The endoribonuclease YbeY from a Bacillota bacterium presents a site of mixed chemistry. Aliphatic and aromatic side chains on helices and strands lie beside acidic groups and a loop with exposed backbone. A binder has to cover the nonpolar surface while finding partners for the polar groups it buries.

The target sequence is: MQLQLFYEQEFEGAGDLAFLVNQTAQAVEEAFSTSFPKECYNVIVASEGLVRQLNRDFRHNDSVTDVLSFPLGAGDEITGEIYICWRRVESQAQEYGHSRQREFCFLLVHGILHLLGYDHGEEPNPEMRAMEEKILARLNLGRV

The starting binder, a nanobody, is: EVQLVESGGGLVQAGGSLRLSCVASGIDNISNLMAWYRQPPGNERDWVATIRIVYPSYADSVKGRFTVSRDNAKNTLYLQMNSLEPEDTATYYCWDVNRQIWGQGTLVTVSS

Predicted starting complex, target first:
Amino acid sequence: MQLQLFYEQEFEGAGDLAFLVNQTAQAVEEAFSTSFPKECYNVIVASEGLVRQLNRDFRHNDSVTDVLSFPLGAGDEITGEIYICWRRVESQAQEYGHSRQREFCFLLVHGILHLLGYDHGEEPNPEMRAMEEKILARLNLGRV
Amino acid sequence: EVQLVESGGGLVQAGGSLRLSCVASGIDNISNLMAWYRQPPGNERDWVATIRIVYPSYADSVKGRFTVSRDNAKNTLYLQMNSLEPEDTATYYCWDVNRQIWGQGTLVTVSS
Repeated sequence: MQLQLFYEQEFEGAGDLAFLVNQTAQAVEEAFSTSFPKECYNVIVASEGLVRQLNRDFRHNDSVTDVLSFPLGAGDEITGEIYICWRRVESQAQEYGHSRQREFCFLLVHGILHLLGYDHGEEPNPEMRAMEEKILARLNLGRV
Repeated sequence: EVQLVESGGGLVQAGGSLRLSCVASGIDNISNLMAWYRQPPGNERDWVATIRIVYPSYADSVKGRFTVSRDNAKNTLYLQMNSLEPEDTATYYCWDVNRQIWGQGTLVTVSS
């Protein structure tokens, strides 16, 4: 599994997310015991304005959201894209009482699992939730 | 019946500009992955540009001169072509990558 990180703009307090993106890809591979050699995703750290625009234009929902995942299929070297709203990472980390890094990785895992075919439309999805927790448990986020 | 229709081709002098459009009909939305190809006279189709959700990729020969964009509300793909060269002379096709549907093509002729 290859993840490529992009920023829509500079985001104060984001830090070095490239390491976390690589660690998350490795944690996904370990949790599934496969490398996913055909999966190549762009991960975009995005503003509220961009995620609202994409949610409106592609999902017909004119609102800010925390993560959007778009499959691209086999016709390109990039097979999917994940857009993560940084402001929602900040606010949700504060609300849930954990680090921004943990919240970023949670949203990234959530987006990856959607691209891997986990259906989120019927809540709760206990299989997806269990896999999210398994992947997050493999990440070294918490001590610092 | 799904159709892609290109327009905006024509004759232009070297250094000029053209804007191509590709309008989709018979579908609700163009695919997440859309592309432009071109076929020079007597040659095979060459890849020009791909657009994903927001960010495009380009063939080296057109980087910095061509810009691809999309308008999902209008089911339309665009190609802005600047600083045109005689080597850009071709029939230009849009391609819905996920549906594997070609447009009819629009001829661009760049004279020296």

Residues are numbered sequentially along each chain, without an antibody numbering scheme. Nothing here is measured in a laboratory: every structure and every effect is computed. Each step alters the working design, the best so far, and is judged against it.

The first step is T50→I in CDR2, and predicted binding falls sharply. T50 only grazes the target's D76, and the variant has no reliable bound model. Trading a hydroxyl for hydrocarbon may be unwelcome beside a carboxylate, though so slight a contact hardly explains so large an effect. T50 stays.

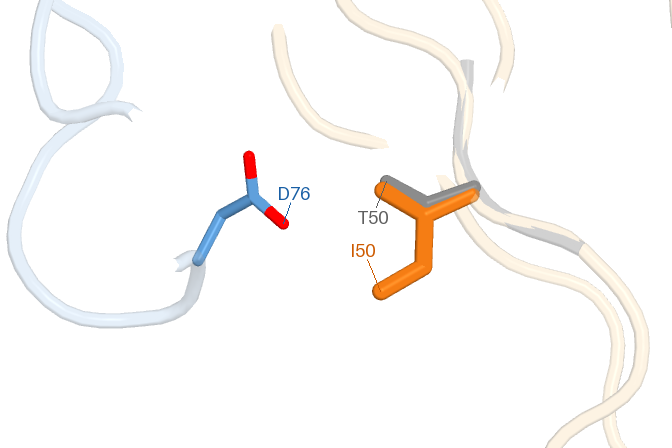
T50→I near target D76, with the variant laid onto the earlier pose and, as in all close-ups, the old side chain gray, the new one orange and target residues blue. These views use one predicted model apiece and draw its polar contacts as dashes; the text goes by what most predictions agree on, which may be fewer bonds.

Under N32→F in CDR1, modelled affinity moves far downward. N32 hydrogen-bonds to the backbone of the target's P71, which a phenyl ring cannot do. That may contribute, but the variant's placement is too uncertain to tell, and N32 is retained.

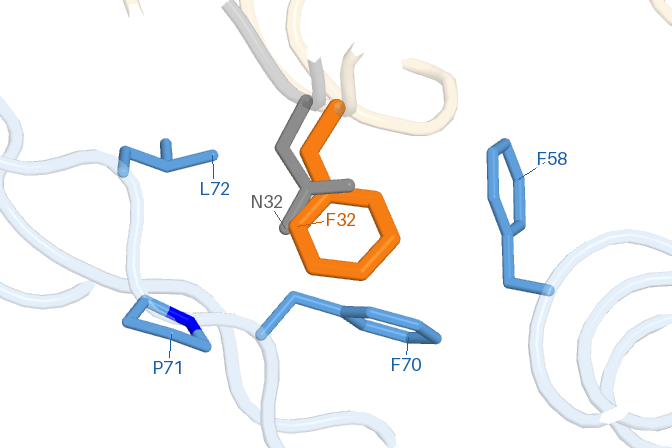
N32→F with target F58, F70, P71 and L72.

Following L33→D, also in CDR1, expected binding is greatly reduced. L33 rests against the target's loop at G75 and D76. No dependable pose emerges for the variant, but aspartate would plausibly both remove nonpolar contact and set one negative charge beside another.

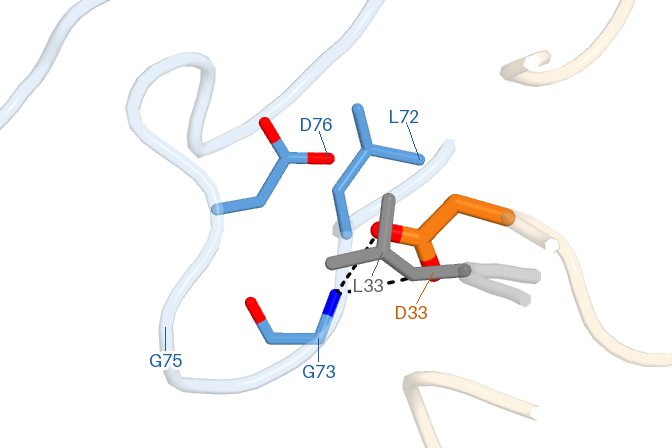
L33→D with target L72, G73, G75 and D76.

The L33→V variant has lower predicted affinity than the working design. Its position on the target is also unresolved. Valine is nonpolar but shorter and branched nearer the backbone, so reaching the target's G75 and D76 seems to take more than hydrophobicity. Leucine remains.

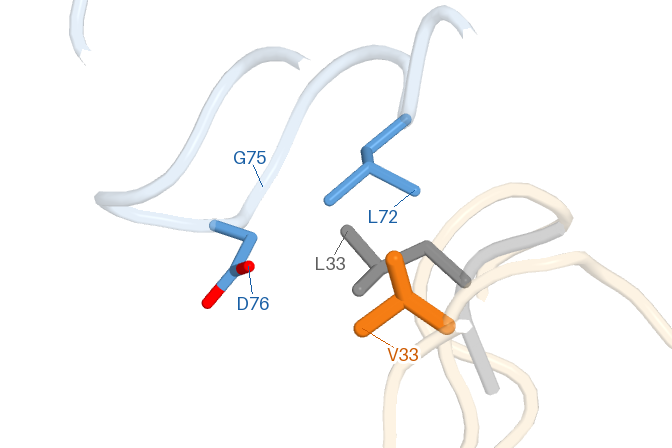
L33→V with target L72, G75 and D76.

For Y55→L in CDR2, the direction of computed binding is upward. Tyrosine leans on the target's I44, whereas leucine also meets F6 and N42 on the target's strands. The binder's adjacent V54 gains a backbone hydrogen bond to target Y83. The smaller side chain apparently lets this part of CDR2 settle more closely, and L55 joins the working design.

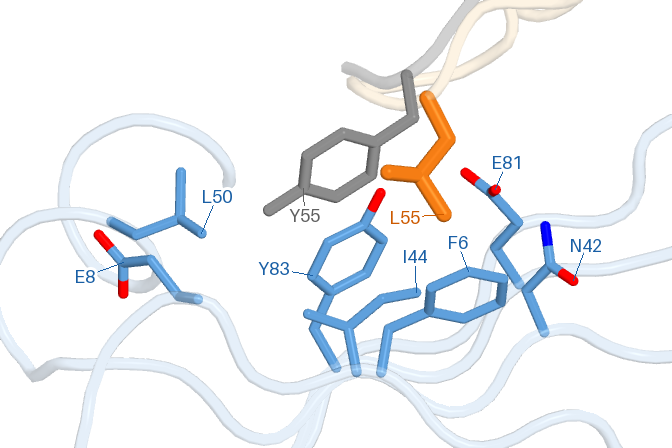
Y55→L with target F6, N42, I44 and Y83.

Under N29→T + N98→Y, predicted affinity drops steeply. N29 in CDR1 hydrogen-bonds to the target's H60, and N98 in CDR3 to the backbone of the target's L72. Both amides go at once and the complex cannot be modelled with confidence, so neither change can be singled out. The pair is discarded.

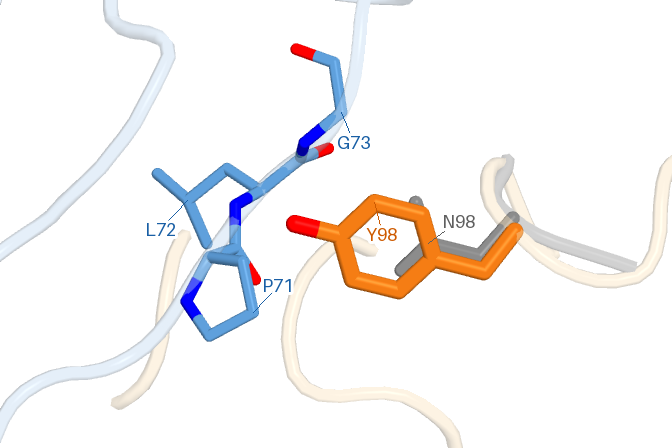
N98→Y, laid onto the earlier pose, with target P71, L72 and G73.

Following L33→Y, modelled binding is much weaker. Leucine's contact with the target's G75 and D76 gives way to no well-defined arrangement. A rigid phenol may be too bulky here, which, with the aspartate and valine results, suggests a narrow preference in both size and polarity.

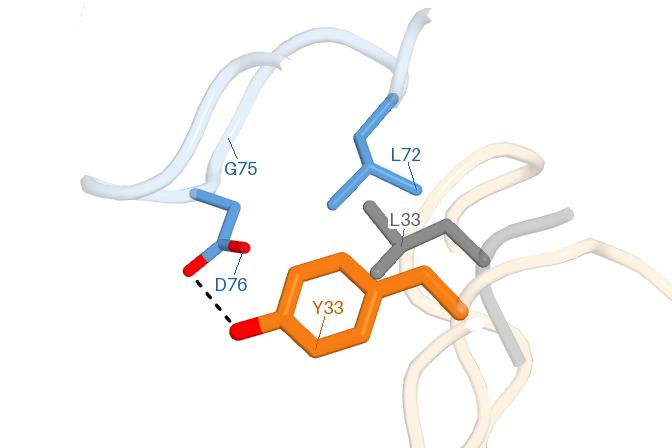
L33→Y with target L72, G75 and D76.

The V54→T variant, changed in CDR2, has higher computed affinity than the working design. Threonine has nearly the shape of valine and preserves both the packing against the target's L54 and Y83 and the backbone hydrogen bond to Y83. It adds a further hydrogen bond to that tyrosine, the likely source of the gain. T54 is carried forward.

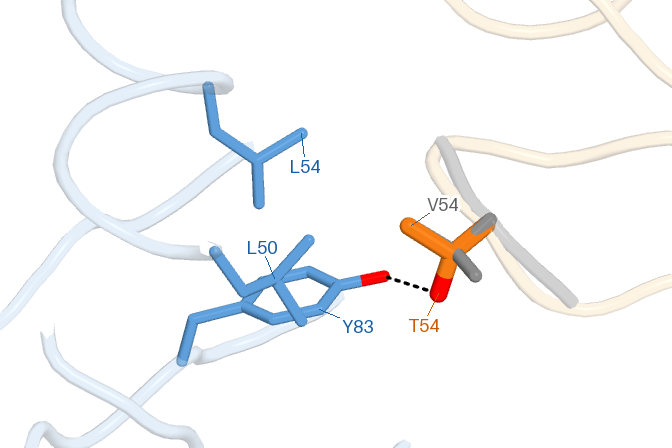
V54→T with target L50, L54 and Y83.

For R52→H + N98→M, the prediction is a large loss of binding. R52 in CDR2 lies along the target's L72, I78 and E81 and forms a salt bridge with D76. Histidine is shorter and mostly neutral, while methionine cannot reproduce the hydrogen bond from N98 to the target's backbone. Either could matter, and the variant offers no trustworthy structure to decide between them. Neither is kept.

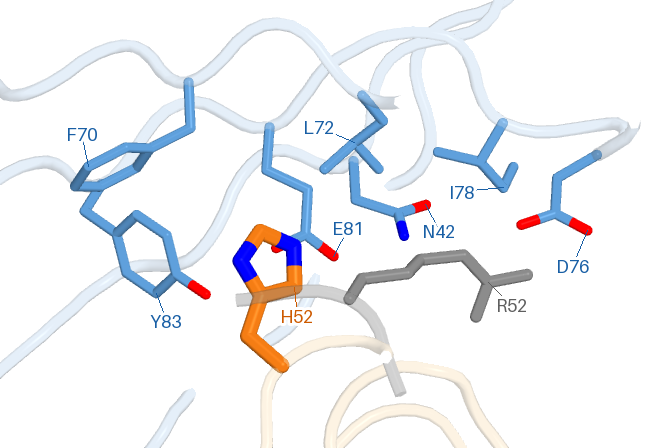
R52→H with target L72, D76, I78 and E81.

Under R52→K alone, expected affinity moves far downward. Lysine keeps the positive charge, yet no convincing complex forms in the model. Arginine's longer reach and flat guanidinium group are probably what allow it to pair with the target's D76 while covering L72, I78 and E81. R52 stays.

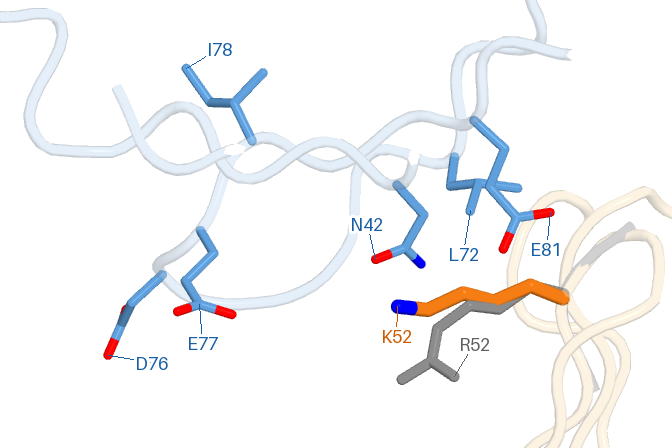
R52→K with target L72, D76, I78 and E81.

Following R52→F + I53→W, predicted binding is severely reduced. I53 sits among the target's L54, F58, F70, L72, E81 and Y83, with its backbone hydrogen-bonded to E81. Tryptophan might crowd this space, and phenylalanine cannot make the salt bridge to target D76. The pose is undetermined, the two effects cannot be separated, and the pair is set aside.

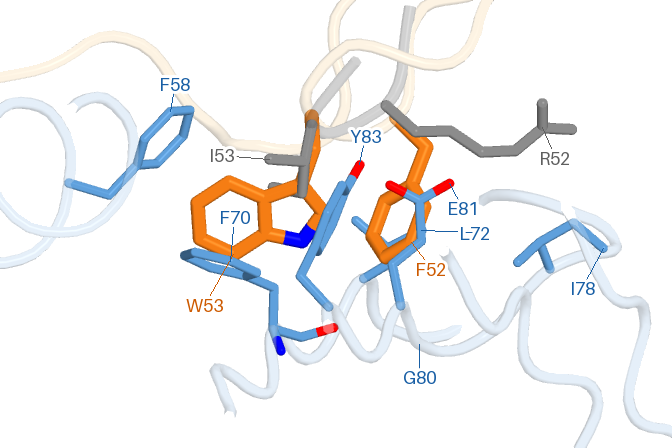
R52→F + I53→W, laid onto the earlier pose, with target F58, F70, L72, I78, E81 and Y83.

The L33→Y variant, now made with T54 present in the binder, has far lower modelled affinity than the working design. Again no credible pose replaces leucine's fit against the target's G75 and D76. The added hydrogen bond in CDR2 evidently does not compensate, and L33 stays.

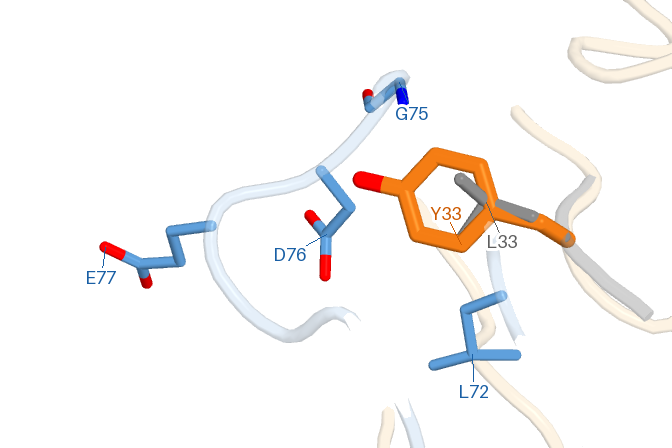
L33→Y, laid onto the earlier pose, with target L72, G75, D76 and E77.

For N32→R + N98→D, computed binding goes up. R32 maintains the hydrogen bond to the backbone of target P71 and also lies against target F58. D98 gives up the bond to target L72 and makes no lasting contact.

The neighbors rearrange as well. The binder's I30 now packs against the target's D57 and F58, while the binder's framework residues R70 and N72 leave F58, and N72 hydrogen-bonds to D57. Closer contact between CDR1 and this helix may explain the gain, but neither change can be credited alone. Both enter the working design.

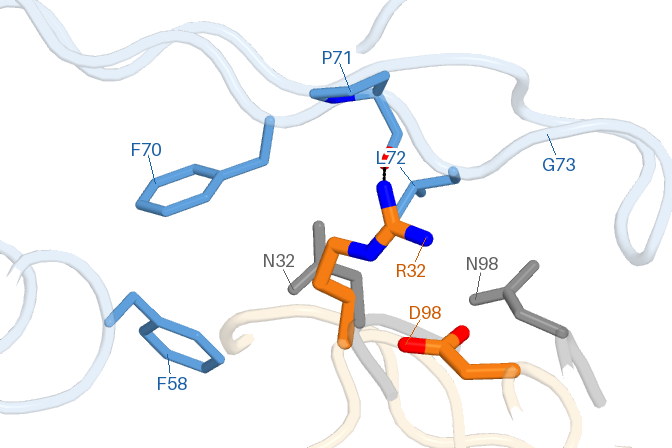
N32→R + N98→D with target F58, F70, P71, L72 and G73.

Under I30→M + S31→Y in CDR1, predicted affinity falls a long way. M30 still meets the target's F58 but loses D57, and Y31 merely brushes F58, as serine does. The binder's N29 also loses its hydrogen bond to target H60. Together the larger side chains seem to unsettle the loop without adding useful contact, and both are dropped.

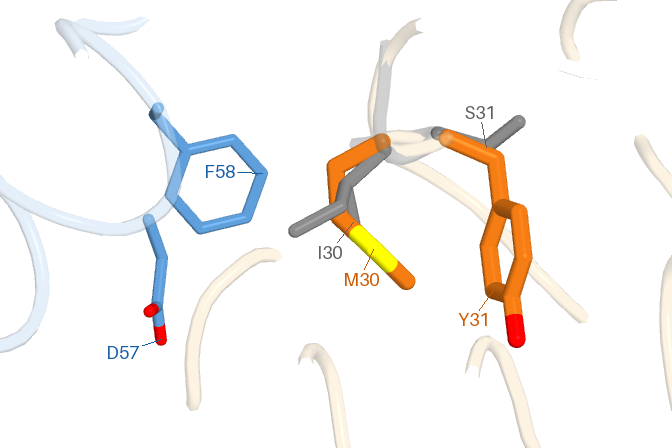
I30→M + S31→Y with target D57 and F58.

Following R32→Y, expected binding is essentially unaltered. Tyrosine lacks the hydrogen bond to the target's P71 backbone, but forms one to target R59 and spreads across F58, F70, P71 and L72. The exchange appears about even, so R32 is retained. Position 32 can therefore hold a ring. The earlier failure of phenylalanine may reflect its missing hydroxyl or the different design in which it is tested.

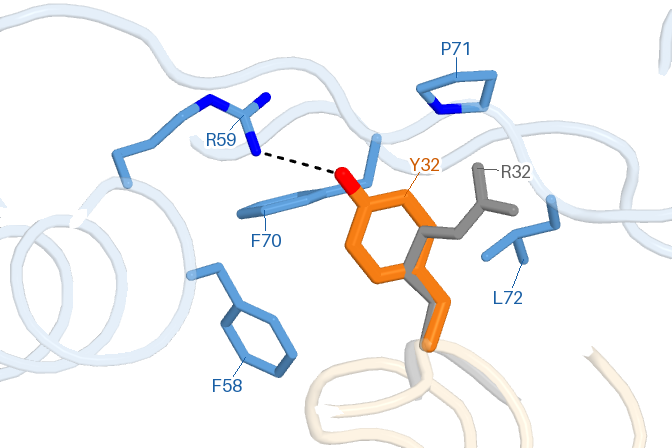
R32→Y with target F58, R59, F70, P71 and L72.

The I30→L variant has lower computed affinity than the working design. Isoleucine packs against the target's D57 and F58, whereas its isomer scarcely reaches F58. Since their size and polarity are alike, the position of the branch is the probable cause. I30 stays.

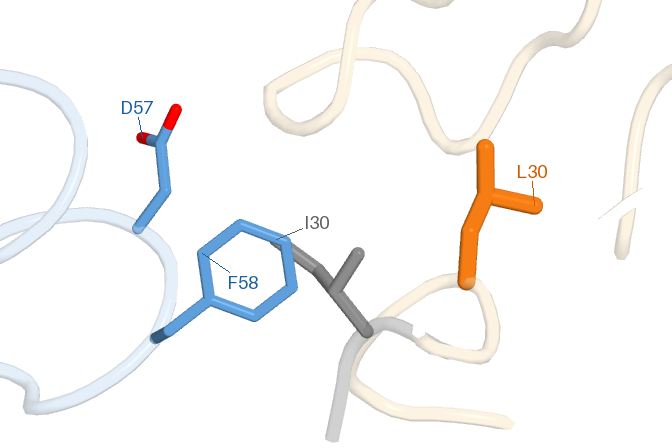
I30→L with target D57 and F58.

For T54→Y, the direction of predicted binding is downward. Tyrosine keeps the backbone hydrogen bond and packing with the target's Y83, but loses threonine's additional hydrogen bond and shifts from target L54 to L50. The binder's I53 also loses its packing against target E81. A hydroxyl seems to help here only on a short side chain, and T54 is retained.

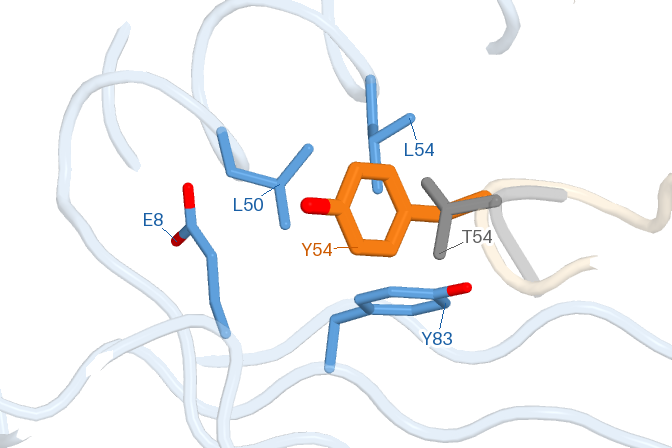
T54→Y with target E8, L50, L54 and Y83.

The best design overall carries N32→R + V54→T + Y55→L + N98→D. Its interface is modelled with confidence, and it is predicted to bind far better than the starting nanobody.

Its sequence is: EVQLVESGGGLVQAGGSLRLSCVASGIDNISRLMAWYRQPPGNERDWVATIRITLPSYADSVKGRFTVSRDNAKNTLYLQMNSLEPEDTATYYCWDVDRQIWGQGTLVTVSS

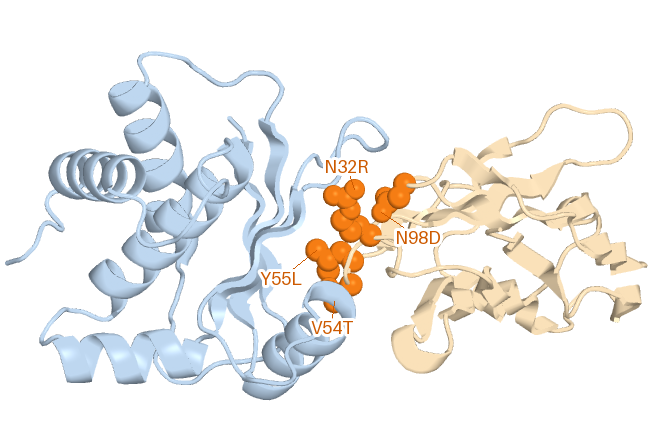
The final complex, with the target pale blue, the binder pale orange and the side chains that differ from the start as orange spheres.

For this target, the predictions favor an interface centered on CDR2. Binder position 52 calls for arginine to pair with target D76, and I53 occupies the largely nonpolar patch around target F58, F70 and Y83, although it is never changed alone. Position 54 prefers a small side chain that can hydrogen-bond to target Y83, and position 55 prefers leucine to tyrosine against target F6, N42 and I44.

In CDR1, the models favor isoleucine at 30 against the target's helix and leucine at 33 against its G75 and D76. Position 32 accepts arginine or tyrosine, each combining packing on target F58 with a hydrogen bond. Binder N29 and N72 supply hydrogen bonds to target H60 and D57, respectively. CDR3 contributes little beyond V97 on target G75, and its hydrogen bond from position 98 appears dispensable, at least alongside R32.

The predictions argue against aspartate, valine or tyrosine at binder position 33, tyrosine at 54 and, at least in the starting design, phenylalanine at 32. They also warn against seemingly mild swaps such as I30→L, T50→I and R52→K, since this site appears to discriminate by shape and hydrogen bonding as well as by charge and hydrophobicity.